The target is the growth inhibitor PemK, from Pseudomonadota.

Target sequence: MALPTPAPGLVISYAYLWRDQAGAGAEEGRKDRPCAIVLTTRDDEGDTVVYVAPITHSRPEGDHTAVALPPGVKRRLGLDAAASWIITRELNRFVWPGYDLRPVSRDKPDVFAWGFLPVELLEAVKRAVAAHQRAKRLRAVDRG

Starting minibinder: MSSRARRRYERKLRIAAGLFVAQVLPPGTSEEEAEAQFRSLKPDPRPEDFRTAKRIVRRRLAQ

The predicted pose of the binder on its target:
């Protein structure tokens, strides 16, 4: 079994835990979903901490910072055809690879990622996430 | 997971929060503002976390 190397822009299959569910006491995500790695940090012991943003089919009401995935990007990655958005107001954070990384499908138990976002899209996500943090509104849920 | 392993894991996440803040703040951000940013991301840090996080953030912001 070979895990991908975590890097910004990589879209992984992950059991994401939404902030509101964590605040209500949930310890596990309800389902696996595509998540984009937004940033990584590496400590002096060689461990990588990963920050992931969730991708959803739910059109975000009132969140103008969510980043739409263009249909062409979704096709190239092998994601479904439904309209999708990257949510940038919250993240999950964990030491790679963590306990919530999932195969992209049951037929591919050794594949955990769809591929990379285009650089321009990643940069838009990073800018939105950074803006939320500078406004002190970004929330990160610790997973481990 | 043992108590020692859990404390080590939690320390890694706290250090990562400091590094994350350092990556997203503009150069020249004051230490006071950097601390406020860290508090917003990690709202219940221990006093020791502030000293460590401030040192990490200060080093990164000086680039």
């Amino acid at each position: 079994m070979a895990l991908p190397t975590p890097a910004p822009g990589l879209v992984i299959s992950y059991a994401y835990l939404w902030r509101d569910q964590a605040g209500a006491g949930a310890e596990e995500g309800r389902k696996d979903r595509p998540c984009a790695i937004v940033l990584t940090t590496r400590d002096d012991e060689g461990d990588t901490v990963v920050y992931v943003a969730p991708i959803t089919h739910s059109r975000p009401e009132g969140d103008h910072t969510a980043v739409a995935l263009p249909p062409g990007v979704k096709r190239r990655l092998g994601l479904d055809a439904a309209a999708s958005w990257i949510i940038t107001r919250e993240l999950n954070r964990f030491v790679w690879p963590g306990y919530d990384l999932r195969p992209v499908s049951r037929d591919k138990p050794d594949v955990f990622a769809w591929g990379f976002l285009p650089v321009e899209l990643l940069e838009a996500v990073k800018r939105a996430v950074a803006a939320h943090q500078r406004a002190k509104r970004l929330r990160a849920v610790d997973r481990g | 997971m043992s108590s020692r392993a859990r404390r080590r894991y939690e320390r890694k996440l706290r250090i990562a929060a400091g590094l994350f803040v350092a990556q997203v703040l503009p150069p020249g951000t004051s230490e006071e503002e950097a601390e406020a940013q860290f508090r917003s991301l990690k709202p219940d840090p221990r006093p020791e976390d502030f000293r460590t996080a401030k040192r990490i953030v200060r080093r990164r912001l000086a680039q």

Nothing here has been measured: every structure and every effect on binding is a model's prediction.

## Mutant 1: Q37E and L41Y

In the binder's second helix, Q37 hydrogen-bonds to the target's Q133 and R134 and touches K136, while L41 rests on Q133. Are Q37E and L41Y likely to reinforce the interaction?

Prediction: No, they likely undermine it badly. No reliable pose emerges, and either replacement could be responsible. The starting binder remains the working design.

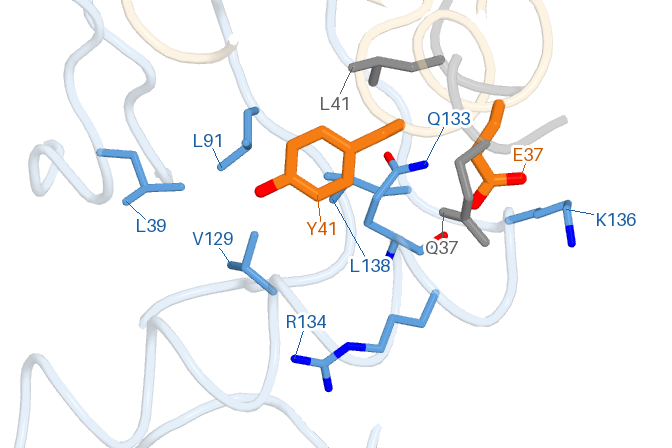
Q37E and L41Y overlaid on the earlier pose near Q133, R134 and K136, with old side chains gray, new ones orange and target residues blue. The close-ups each come from a single predicted structure, whose polar contacts are dashed; only those that persist from model to model count as bonds in the text.

## Mutant 2: Y9W

Y9, in the first helix, lies against the target's V95, R143 and G144, hydrogen-bonding to the backbone of V95 and R143. Does Y9W strengthen or weaken the complex?

Prediction: It weakens it greatly, leaving no dependable pose. Tryptophan's broad, rigid rings may not fit here.

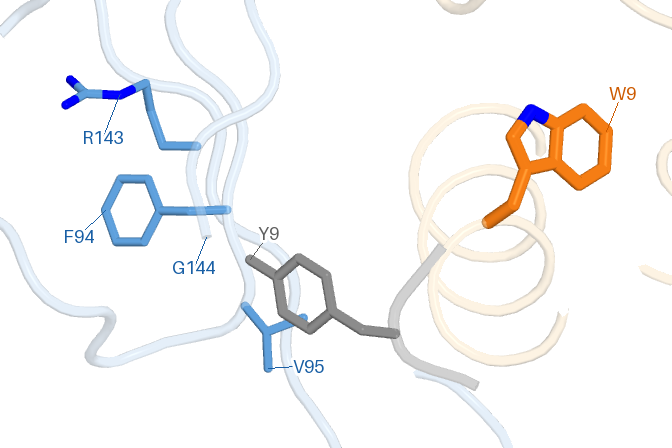
Y9W overlaid on the earlier pose, near target V95, R143 and G144.

## Mutant 3: V24L

V24, in the first helix, touches the target's A130 and Q133 and makes a backbone hydrogen bond to R134. True or false: V24L makes a weaker binder.

Prediction: False, it becomes stronger. Leucine loses that hydrogen bond but keeps A130 and Q133 and reaches target L39, probably filling this hydrophobic patch better. V24L joins the working design.

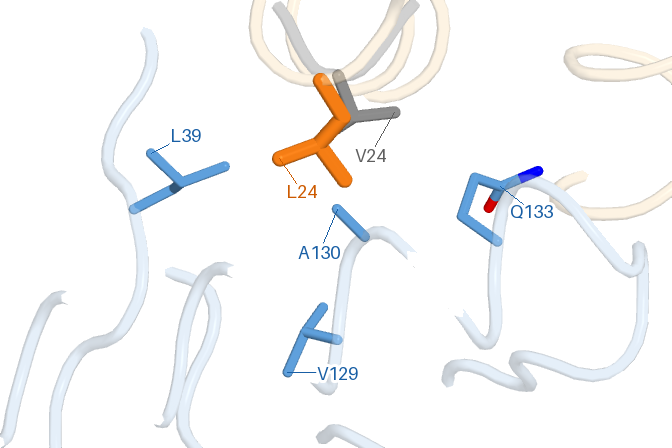
V24L beside target L39, A130 and Q133.

## Mutant 4: P26K

P26, in the loop after the first helix, leans on the target's R134. How would a binder carrying P26K fare?

Prediction: Likely far worse than the working design, with no convincing pose. Lysine may be repelled by R134, or the loop may need proline's stiffness.

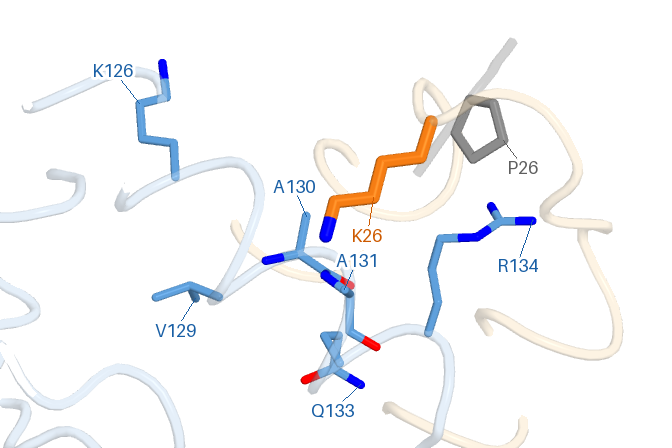
P26K overlaid on the earlier pose, near target Q133 and R134.

## Mutant 5: L41G

Binder L41 now touches the target's L138 and makes a backbone hydrogen bond to R93. Does binding get worse or better with L41G?

Prediction: Much worse, most likely, and the pose becomes uncertain. Glycine removes the hydrophobic contact and may loosen the helix.

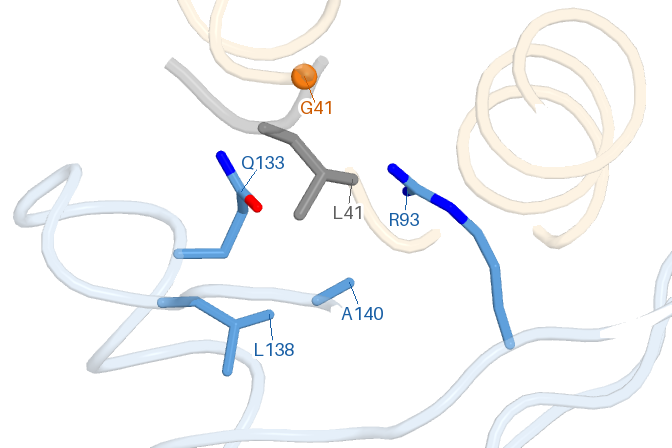
L41G overlaid on the earlier pose, near target R93 and L138.

## Mutant 6: P45A

P45 sits in a binder loop, with no lasting target contact. Is P45A likely to reinforce the interaction?

Prediction: Yes, and greatly. Alanine makes no steady contact either, but binder K42 now rests on target R93, and the third helix reaches target D44 through I56 and a salt bridge from R59. Removing proline may let the loop settle differently. P45A is kept.

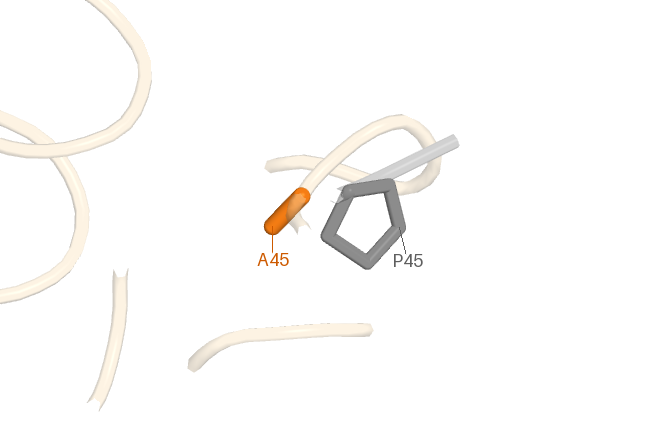
P45A, with no target residue close enough to draw.

## Mutant 7: V21I and R59V

V21, in the first helix, grazes the target's Q133, and R59 pairs with its D44. Do V21I and R59V strengthen or weaken the complex?

Prediction: They do neither. Isoleucine sits more fully against Q133, while the salt bridge disappears and binder L24 leaves target L39. The effects may cancel, or each may be small. Neither replacement is kept.

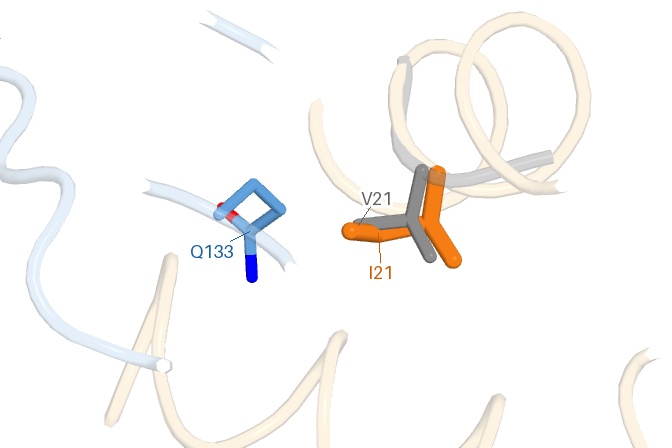
V21I beside target Q133.

## Mutant 8: L41R

Binder L41 still rests on the target's L138. True or false: L41R makes a weaker binder.

Prediction: True, far weaker, with no trustworthy pose. A positive charge probably sits poorly between hydrophobic L138 and the target's own R93. With glycine also failing, the site seems to need a moderately sized nonpolar side chain.

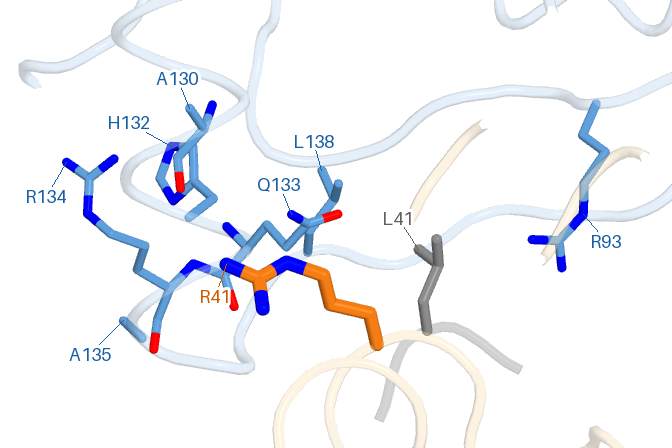
L41R overlaid on the earlier pose, near target R93, Q133 and L138.

## Mutant 9: L13V and E33D

L13, in the first helix, nestles against the target's V49, F94 and D142. E33, in the second, forms a salt bridge with its K136. How would a binder carrying L13V and E33D fare?

Prediction: Likely worse than the working design. Aspartate keeps the salt bridge, but valine gives up leucine's partners and touches target R93 instead. That lost packing is the likelier cause, though neither replacement is tested alone.

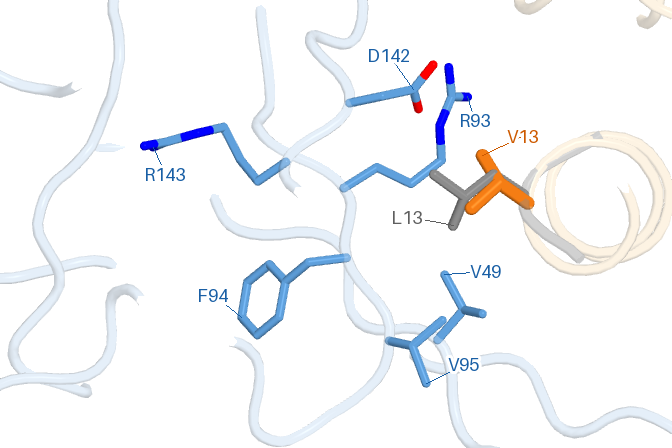
L13V among target V49, R93, F94 and D142.

## Mutant 10: Q37E

Binder Q37 touches and hydrogen-bonds to the target's Q133. Does binding get worse or better with Q37E alone?

Prediction: Most likely neither. Glutamate keeps the hydrogen bonding and adds a salt bridge to target R134, without earning a place in the working design. This points to L41Y as the trouble in mutant 1, although the binder has changed since.

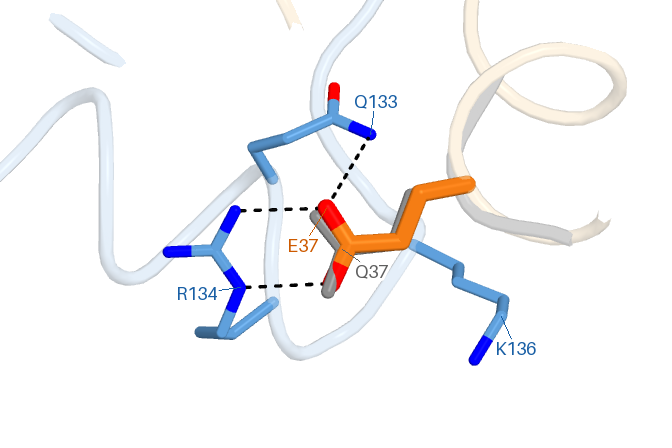
Q37E beside target Q133, R134 and K136.

## Mutant 11: A16G and F38M

A16, in the first helix, touches the target's V49 and makes a backbone hydrogen bond to Y51. F38, in the second, has no lasting target contact. Are A16G and F38M likely to reinforce the interaction?

Prediction: Yes, they likely do. Glycine only brushes target T41 and Y51, and methionine makes no steady contact. Elsewhere, binder K12 gains target V95 and binder L41 gains R93 and R139, while the third helix lets go of R42 and D44. The binder may seat itself differently, but neither replacement can be singled out. Both are kept.

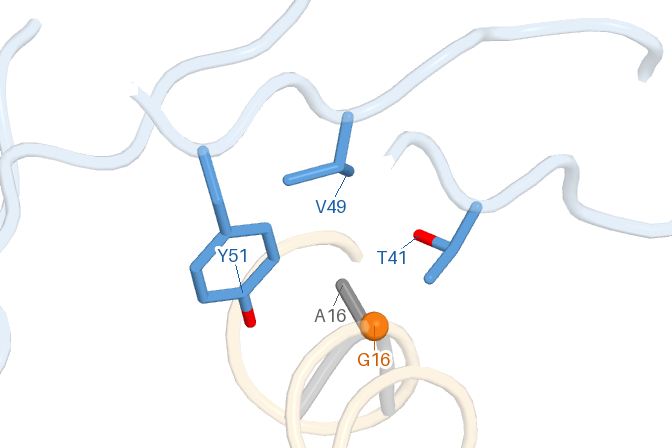
A16G near target T41, V49 and Y51.

## Mutant 12: L24R

Binder L24 lies against the target's L39, A130 and Q133. Does L24R strengthen or weaken the complex?

Prediction: It weakens it severely, and no credible pose remains. A patch that takes valine and prefers leucine probably cannot bury a long, charged side chain.

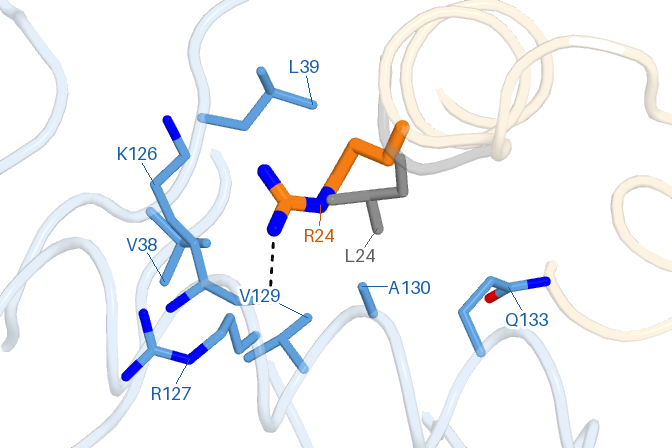
L24R near target L39, A130 and Q133.

## Mutant 13: A36E

A36, in the second helix, only skims the target's K136. True or false: A36E makes a weaker binder.

Prediction: False; binding barely shifts. Glutamate forms a salt bridge with K136, perhaps adding little because binder E33 already pairs with that lysine. A36 stays.

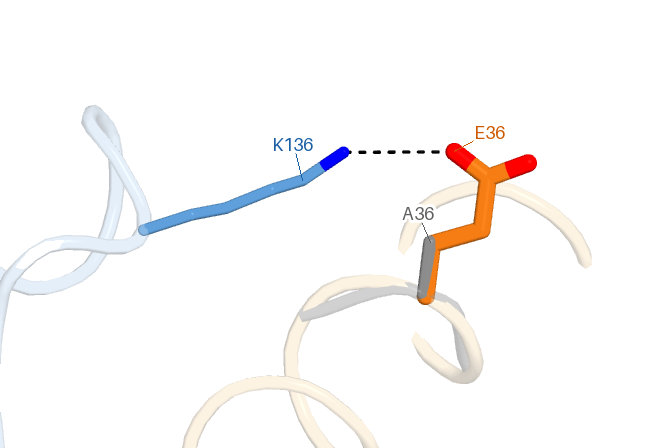
A36E beside target K136.

## Mutant 14: G16A

Binder G16 lightly touches the target's T41 and Y51. How would the binder fare with alanine restored by G16A?

Prediction: Likely on par with the working design. Alanine regains target V49, while binder K12 and L41 shed some contacts. Since either small residue serves, F38M may explain mutant 11's gain, perhaps through packing within the binder. G16 stays.

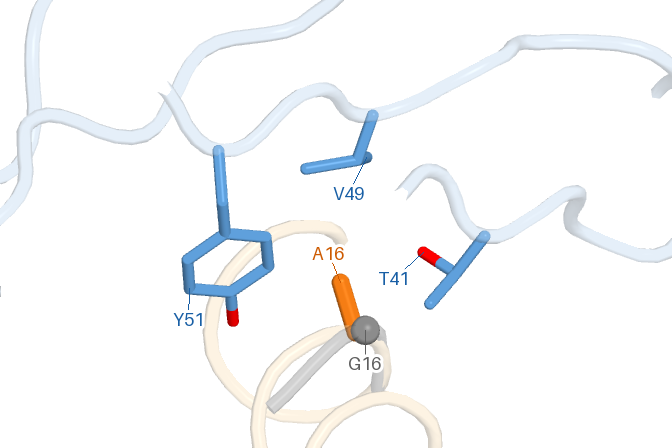
G16A near target T41, V49 and Y51.

## Mutant 15: F20W and P26F

F20, in the first helix, sits among the target's L39, Y51, L91 and L138, while P26 now just grazes R134. Does binding get worse or better with F20W and P26F?

Prediction: Far worse, most likely, with no reliable pose. Tryptophan may overfill the pocket, but losing P26 was damaging before and could suffice to explain this.

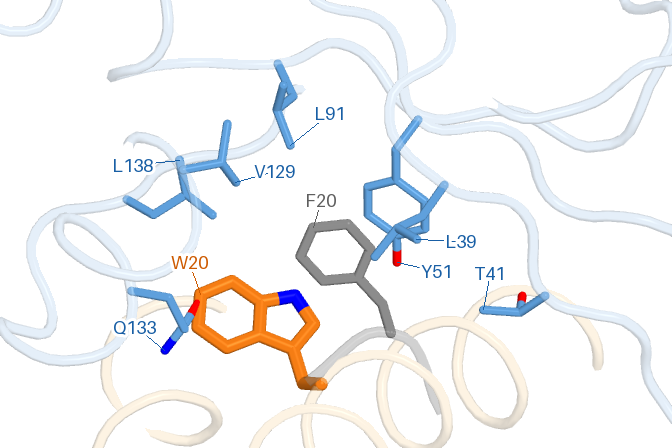
F20W overlaid on the earlier pose, among target L39, Y51, L91 and L138.

## Mutant 16: Y9R

Binder Y9 still touches the target's V95, R143 and G144, with hydrogen bonds to the V95 and R143 backbone. Is Y9R likely to reinforce the interaction?

Prediction: No, it likely leaves it as is. Arginine keeps only G144, so tyrosine's hydrogen bonds appear dispensable. A flexible side chain may adapt where tryptophan cannot. Y9 stays.

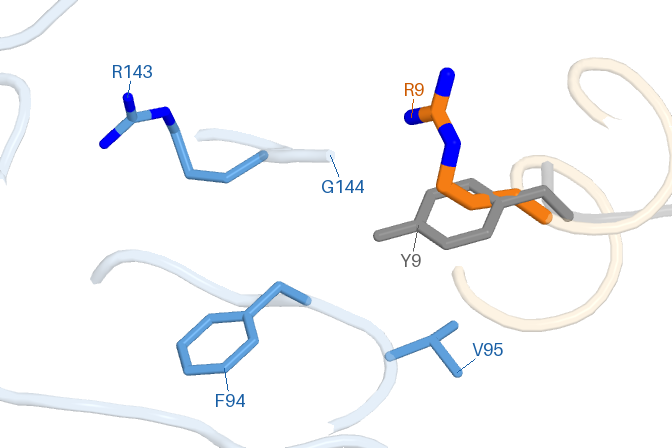
Y9R near target V95, R143 and G144.

## Mutant 17: K42Y

K42, in the loop after the second helix, forms a salt bridge with the target's D142 but also presses against the like-charged R93. Does K42Y strengthen or weaken the complex?

Prediction: It does neither. Tyrosine touches both and hydrogen-bonds to D142, so relief from repulsion may offset the lost salt bridge. K42 stays.

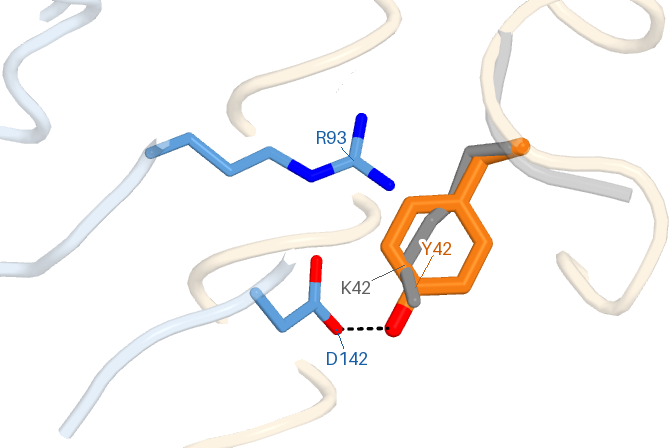
K42Y beside target R93 and D142.

## Mutant 18: L19M

L19, in the first helix, rests on the target's T41. True or false: L19M makes a weaker binder.

Prediction: False; binding hardly moves. Methionine, similarly sized and nonpolar, makes the same contact. L19 stays.

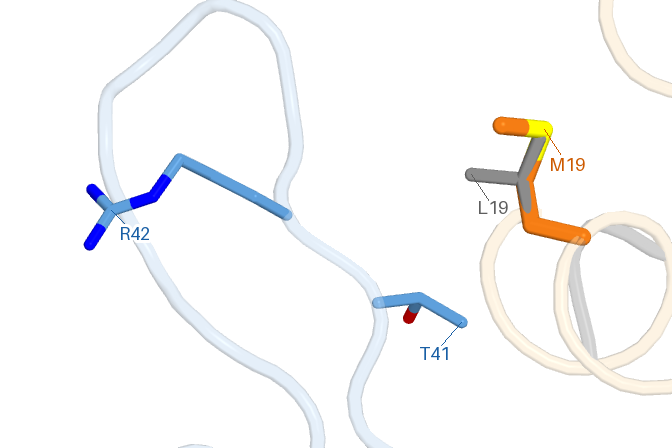
L19M beside target T41 and R42.

## What PemK wants from a binder

The best design is mutant 11, carrying A16G, V24L, F38M and P45A. It has a confidently modelled interface and is predicted to bind far better than the starting binder.

Final sequence: MSSRARRRYERKLRIGAGLFVAQLLPPGTSEEEAEAQMRSLKPDARPEDFRTAKRIVRRRLAQ

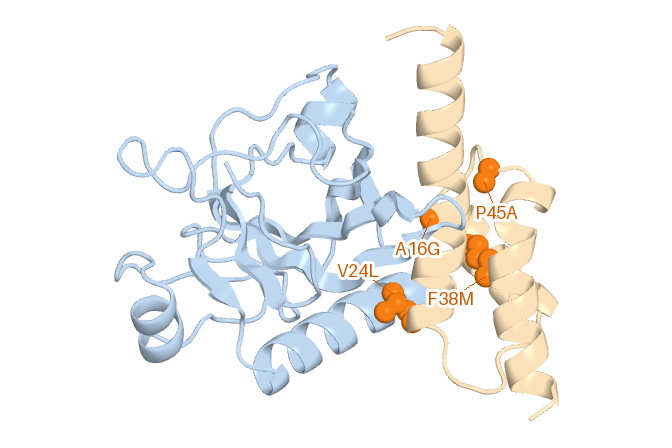
The final complex, with the target pale blue, the binder pale orange and side chains that differ from the start as orange spheres.

The predictions favor a hydrophobic center of well-fitted side chains: leucine at binder position 24 against the target's L39 and A130, and leucine at 41 against L138. They also support keeping L13 against target V49 and F94, and F20 in the pocket around target Y51 and L91, though replacements at those two were only tested in pairs. Position 16 does well with glycine or alanine, and 19 with leucine or methionine.

The polar rim is more forgiving. Binder K12 pairs with the target's D43, E45 and D47, while E33, Q37 and S40 meet its stretch from Q133 to K136, but extra salt bridges from 36 or 37 bring no predicted gain. Away from direct contact, the predictions favor alanine at 45 and possibly methionine at 38. They argue against arginine at 24 or 41, glycine and probably tyrosine at 41, tryptophan at 9, and giving up the proline at 26.